Student: The target is a bacterial DUF3630 family protein: MSGLKNILFSDKPGKPLEVDICAVPGWDGFDKLIQFLKNEYSVEIINCIDGPDARRWTLKAEGQEFELRHEDPYGNSLVAPTSASESIVRKIALDLEKRLAHLR

The starting nanobody is: QVQLQESGGGLVQPGGSLRLSCAASGSISSDDDFGWYRQTPGNQRELVATILDGTDIEYADSLKGRFTISRENAENTVYLQMNSLKPEDTAIYYCKYEKKNEYGVEIEYWGQGTQVTVSS

In silico complex, binder last:
Amino acid sequence: MSGLKNILFSDKPGKPLEVDICAVPGWDGFDKLIQFLKNEYSVEIINCIDGPDARRWTLKAEGQEFELRHEDPYGNSLVAPTSASESIVRKIALDLEKRLAHLR
Amino acid sequence: QVQLQESGGGLVQPGGSLRLSCAASGSISSDDDFGWYRQTPGNQRELVATILDGTDIEYADSLKGRFTISRENAENTVYLQMNSLKPEDTAIYYCKYEKKNEYGVEIEYWGQGTQVTVSS
């Protein structure tokens, strides 16, 4: 149970859906996630913002915009800023969980 | 990758002056956009001054004549000279660097910010 999660969903009332990609932490892991998203979902990169300890990239797939975020020391997450983008974020998150489970 | 380090903020009396510095490191070019923004609580970041394409200077209209931006290319550092400071200039001042990344998309790099407080 504990220590087996690759993906954690955070679906709080009044907050955007956020999915922590626990198994792919770190600044360089963000780059690997971008490559995965480009290869498997043909995402379009809309906007890129990097700070000293955070990254926020806006991506588009299947007609919906969503974000990949990095925050030190917490790691990488997918964020659906609107209810319309929740389905693509959930789809990607579940796909990642399947793939990450295979690596174990 | 570009990393930015701001310095020079602090507490100053109205009418005083401060000089902010932002040193950039990493994948730097003299043609990239490099400048300053500021933010007060509850508001969006606003332009202060920026050097576009390495040569073209843009200021927020309300700050012309009081603030001057300059760039030292040998040290990849941009400066903001702030004169005749007023209490309304109190904000966190952020350095911004913008270039195309490896995907051909404009990427914004931001520093941590430096606090400027103008108060008697």
């Amino acid at each position: 149970m504990s220590g087996l999660k690759n993906i954690l969903f955070s679906d709080k009332p009044g907050k955007p859906l956020e999915v922590d990609i626990c198994a792919v932490p770190g600044w360089d892991g963000f780059d690997k996630l971008i490559q995965f998203l480009k290869n498997e979902y043909s995402v379009e990169i809309i906007n890129c913002i990097d700070g000293p300890d955070a990254r926020r990239w806006t991506l588009k797939a299947e007609g919906q915009e969503f974000e990949l975020r990095h925050e030190d020391p917490y790691g990488n997450s997918l964020v659906a800023p609107t209810s319309a983008s929740e389905s693509i974020v959930r789809k990607i998150a579940l796909d990642l969980e399947k793939r990450l489970a295979h690596l174990r | 990758q570009v990393q930015l380090q701001e310095s020079g903020g602090g507490l100053v009396q109205p009418g005083g002056s401060l000089r902010l510095s932002c040193a950039a490191s990493g994948s730097i070019s003299s043609d990239d956009d490099f400048g300053w923004y500021r933010q007060t609580p509850g508001n969006q970041r606003e332009l202060v001054a920026t050097i576009l394409d390495g040569t073209d200077i843009e200021y927020a209209d309300s700050l012309k004549g009081r603030f001057t931006i300059s760039r030292e290319n040998a040290e990849n550092t941009v400066y903001l000279q702030m004169n005749s400071l007023k209490p309304e200039d109190t904000a966190i001042y952020y350095c911004k660097y913008e270039k195309k990344n490896e995907y051909g998309v404009e990427i914004e790099y931001w520093g941590q910010g430096t606090q400027v407080t103008v108060s008697s």

Tutor: All structures and changes in binding discussed here are computed predictions, not laboratory measurements.

Student: Numbering each chain sequentially, what does Y103F in the binder's CDR3 loop do?

Tutor: It underperforms the starting design in silico by a wide margin. Y103 rests against the target's I34, K38, I45 and W57 and hydrogen-bonds to its Q35, whereas the F103 candidate cannot be placed reliably. Phenylalanine lacks only the hydroxyl, which suggests that this polar tip matters here.

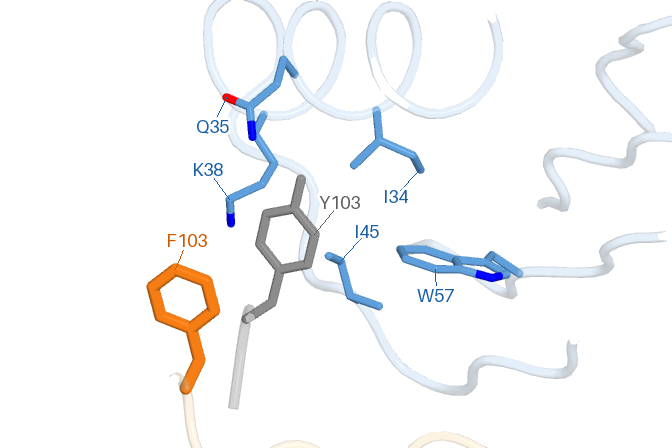
Y103F is shown with the old side chain gray, the new one orange, and target residues I34, Q35, K38, I45 and W57 blue. Only one of the repeated predictions is pictured each time, with dashes for its possible hydrogen bonds; the text counts only contacts that most of the models share.

Student: What about V105L+I107T, in the same loop?

Tutor: The calculation strongly disfavors it. V105 lay against the target's I45 and C48, and I107 against its C48, D50 and W57; now no dependable complex emerges. Leucine adds bulk and threonine gives up nonpolar surface, and either could disturb the fit.

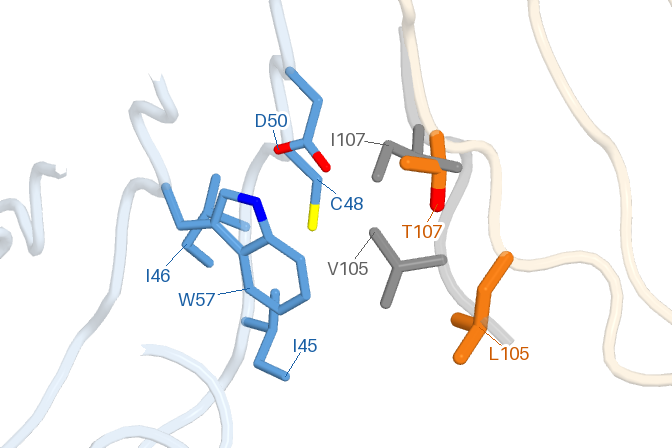
V105L+I107T is shown with target residues I45, C48, D50 and W57.

Student: How does N101S+Y103F+E106L+Y109H fare?

Tutor: It underperforms badly in silico. Originally N101 grazed the target's C48 and W57, E106 grazed C48, and Y109 leaned on the target's D50. The new arrangement is uncertain. Y103F was damaging alone and may be explanation enough, so the other changes cannot be judged.

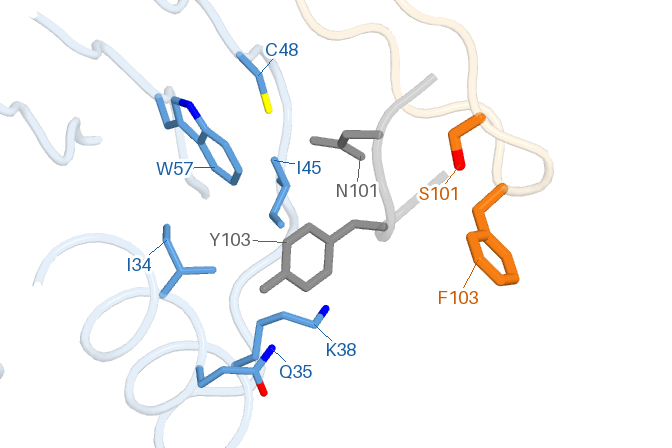
N101S+Y103F appears beside target residues I34, Q35, K38, I45, C48 and W57.

Student: And E106W+I107V?

Tutor: That candidate is disfavored by the calculation. Despite its size, W106 only skims the target's C48, as glutamate did. V107 still meets the target's C48 and D50 but no longer reaches W57. The shorter side chain may be the cost, though the changes are not separated.

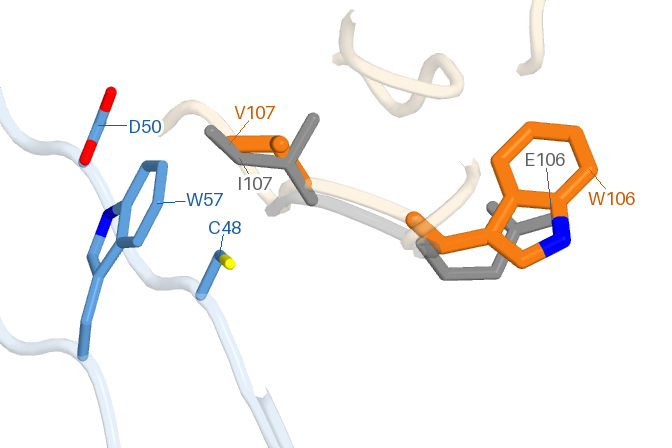
E106W+I107V is drawn with target residues C48, D50 and W57.

Student: What happens with E106F+I107V+E108V+Y109F?

Tutor: It underperforms heavily in silico, with no trustworthy placement. E108 had lain against the target's I49 and formed backbone hydrogen bonds with C48 and D50, pairing with that target strand. Valine can make such bonds too, so the trouble may lie in side-chain fit or loop shape anywhere in this stretch.

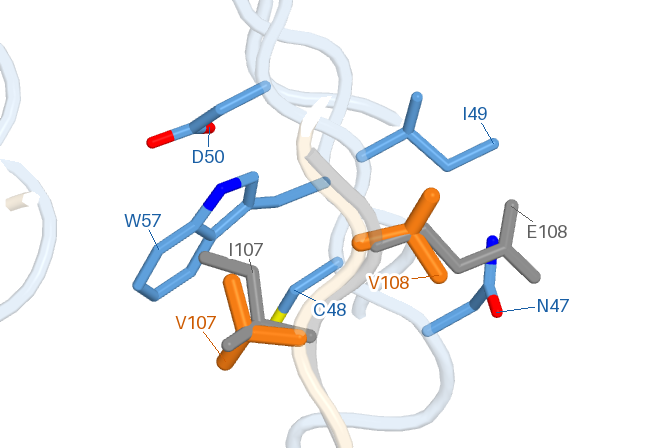
I107V+E108V is shown with target residues C48, I49, D50 and W57.

Student: What does I107H do alone?

Tutor: It is strongly disfavored by the calculation. Isoleucine offered a nonpolar surface to the target's C48, D50 and W57. The flat, polar histidine ring apparently cannot replace it in this sequence, but the complex is too uncertain to show why.

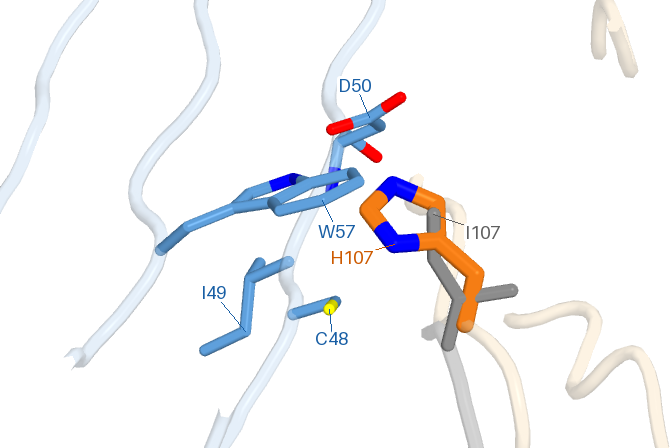
I107H appears with target residues C48, I49, D50 and W57.

Student: What about L52I, in CDR2?

Tutor: It outperforms the starting design in silico and becomes the running best. Neither leucine nor its isomer isoleucine makes lasting contact with the target here, so the contacts do not explain the gain.

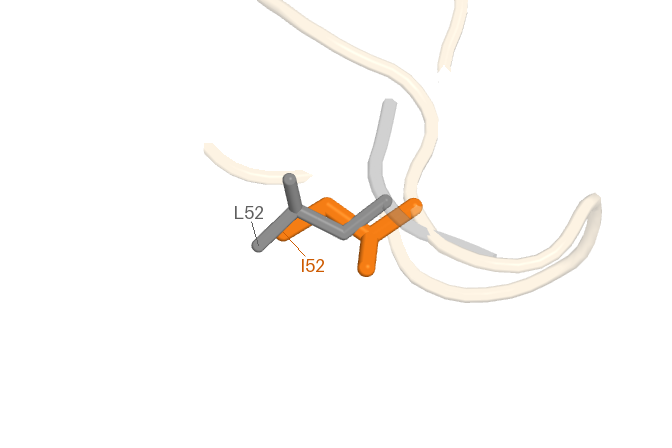
L52I is shown with no target residue near enough to draw.

Student: With L52I carried forward, how does I107H+E108Q do?

Tutor: The calculation favors it, and both changes join the running best. H107 keeps isoleucine's contacts with the target's C48, D50 and W57 and adds a hydrogen bond to D50. Q108 preserves the backbone pairing and the contact with the target's I49, while removing a negative charge near the acidic D50.

Both effects could help. Yet I107H alone was strongly disfavored, so histidine's fit seems to depend on E108Q, L52I or both.

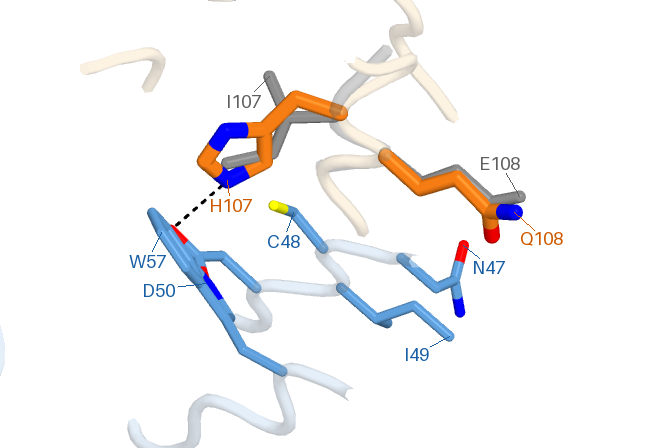
I107H+E108Q is drawn beside target residues C48, I49, D50 and W57.

Student: What comes of Y109S?

Tutor: It greatly underperforms the running best in silico. Tyrosine lay against the target's D50, and with serine no convincing complex forms. As the only change, it suggests that the large ring provides support that a small hydroxyl-bearing side chain cannot.

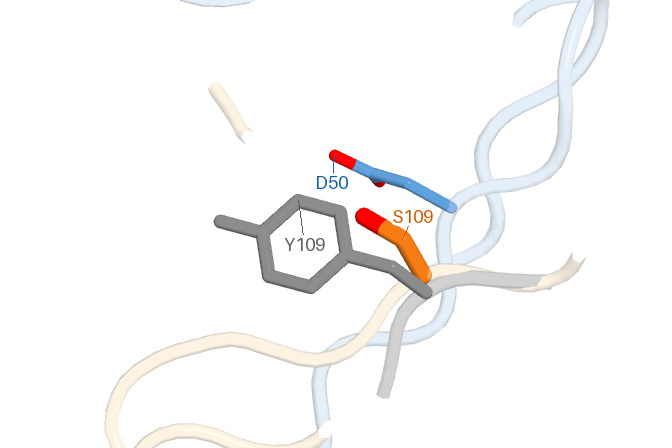
Y109S is shown next to target residue D50.

Student: And Y103N+H107N?

Tutor: The calculation disfavors it sharply. Both binder rings touched the target's W57, with Y103 also hydrogen-bonding to its Q35 and H107 to its D50. Asparagine can form hydrogen bonds but offers less surface, which may be why the binder finds no reliable position. Neither change can be blamed alone.

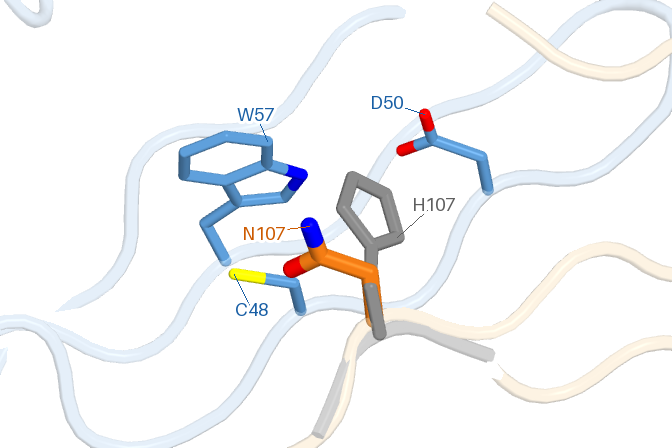
H107N appears with target residues C48, D50 and W57.

Student: How does D53G+K100E+V105A+E106P compare?

Tutor: It outperforms the running best in silico, and the whole set is carried forward. E106 only brushed the target's N47 and C48, whereas P106 sits against N47 and gains a backbone hydrogen bond with C48. Proline has no amide hydrogen, so its carbonyl must be the acceptor, and its ring may hold the loop in a shape suited to pairing.

The smaller A105 retains valine's contact with the target's I45. Binder positions 53, in CDR2, and 100, in CDR3, make no persistent target contact before or after. Proline is a plausible source of the gain, but no candidate isolates it.

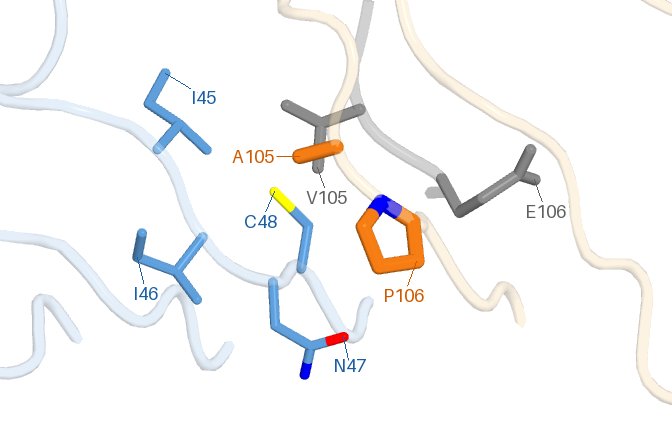
V105A+E106P is shown along target residues I45, I46, N47 and C48.

Student: What does N101I+Y109L do?

Tutor: It is heavily disfavored by the calculation. Where N101 grazed the target's C48, I101 settles on its I45, and the binder's E102 gains a salt bridge to the target's K38. L109 still meets the target's D50. However, Y103 loses its hold on the target's K38, I45 and W57. Isoleucine may compete with tyrosine for that patch, although losing the ring at 109 could also matter.

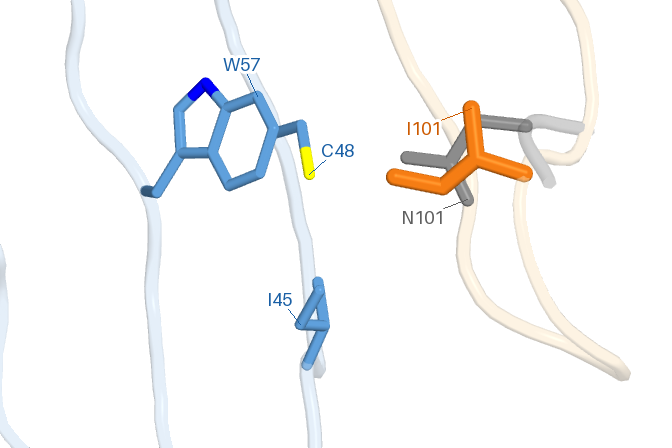
N101I is drawn with target residues I45, C48 and W57.

Student: What about Y103L+A105R+Q108R+Y109F?

Tutor: This candidate underperforms by a large margin in silico and has no credible bound position. It replaces both contacting tyrosines and puts long, charged arginines where the binder met the target's nonpolar I45 and I49. Any of these could be costly.

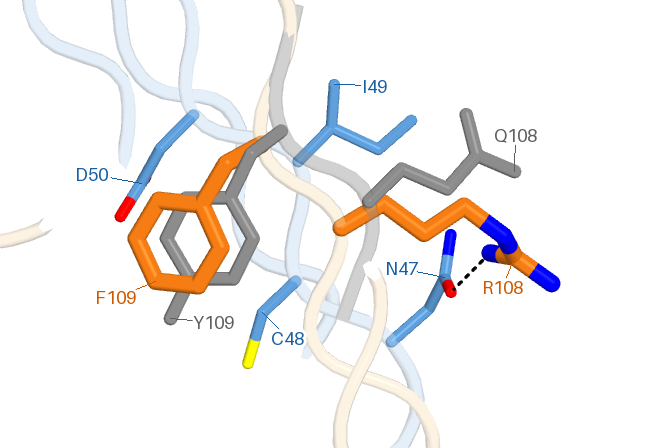
Q108R+Y109F appears beside target residues N47, C48, I49 and D50.

Student: And N101V+Y103Q?

Tutor: The calculation strongly disfavors it, and the complex is left unresolved. N101 hardly reached the target's C48, while Y103 covered its K38, I45 and W57. Trading that ring for a flexible amide seems the likelier cause, though valine may contribute.

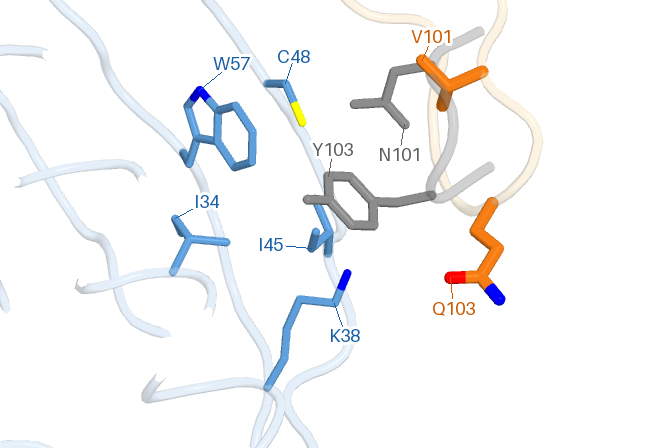
N101V+Y103Q is shown with target residues K38, I45, C48 and W57.

Student: How does N101I+Q108N turn out?

Tutor: It underperforms severely in silico. The shorter N108 keeps the backbone bonds to the target's C48 and D50 but loses glutamine's contact with I49, and P106 comes away from the target's N47. Position 101 goes from a glancing contact to none that lasts. Backbone pairing appears insufficient without side-chain support, though either change could be responsible.

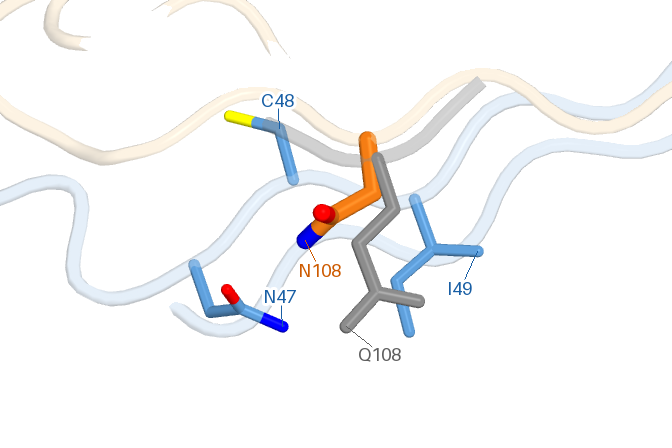
Q108N is drawn beside target residues N47, C48 and I49.

Student: What happens with Y103E?

Tutor: It is disfavored by the calculation. Glutamate forms a salt bridge with the target's K38 but gives up tyrosine's fit against K38, I45 and W57. The charge pair may partly compensate, which would fit a smaller setback than in the other candidates that replace Y103, although those differ elsewhere too.

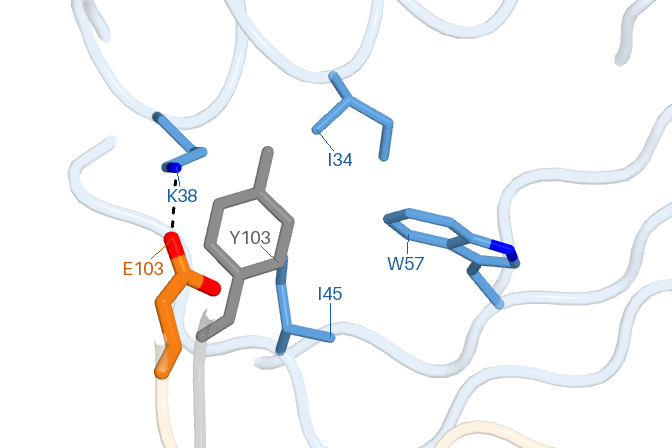
Y103E appears with target residues I34, K38, I45 and W57.

Student: What about I28V+F34M+P106N+H107V?

Tutor: In silico it underperforms the running best by far. Binder positions 28 and 34, in CDR1, have no stable target contact either way. N106 merely skims the target's C48, losing proline's backbone bond and its contact with N47. V107 keeps the target's C48 but loses D50 and W57. These losses plausibly outweigh the contact Y103 gains with the target's I34, though the CDR1 changes might also affect the fold.

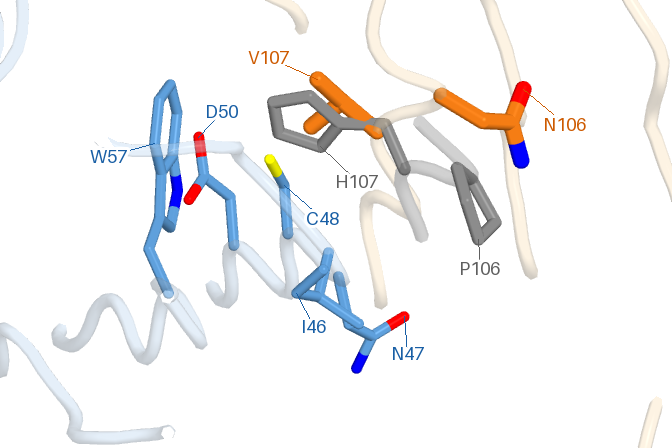
P106N+H107V is shown with target residues N47, C48, D50 and W57.

Student: Which design is best overall?

Tutor: The one carrying L52I+D53G+K100E+V105A+E106P+I107H+E108Q, which far outperforms the start in silico and has a confidently predicted interface.

Its sequence is: QVQLQESGGGLVQPGGSLRLSCAASGSISSDDDFGWYRQTPGNQRELVATIIGGTDIEYADSLKGRFTISRENAENTVYLQMNSLKPEDTAIYYCKYEKENEYGAPHQYWGQGTQVTVSS

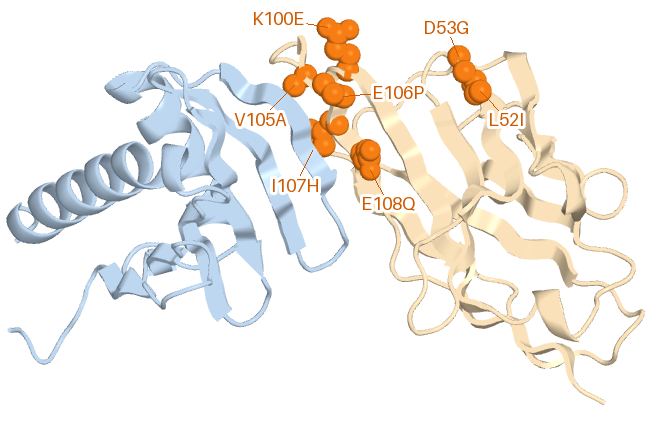
The whole final complex shows the target in pale blue, the binder in pale orange and the side chains changed from the start as orange spheres.

Student: So what does this target want from a binder?

Tutor: The predictions favor a CDR3 that runs along the target's strand, with binder positions 106 and 108 and framework W110 making backbone hydrogen bonds to the target's C48 and D50. Framework Q112 extends the interface to the target's P52.

They favor tyrosine at 103 over the target's K38, I45 and W57, and tyrosine at 109 against its D50. Between these, the preferred combination is a small nonpolar residue at 105, proline at 106, a histidine at 107 that reaches the target's W57 and hydrogen-bonds to D50, and a neutral glutamine at 108 long enough to meet the target's I49. Those residues arrived in groups, and histidine is favored only alongside L52I and E108Q.

The predictions argue against replacing either tyrosine and, less certainly because other changes came along, against shortening 107 or 108 or putting a branched nonpolar residue at 101. They also disfavor the candidates that gain a salt bridge to the target's K38 while giving up tyrosine's cover of the neighboring nonpolar patch.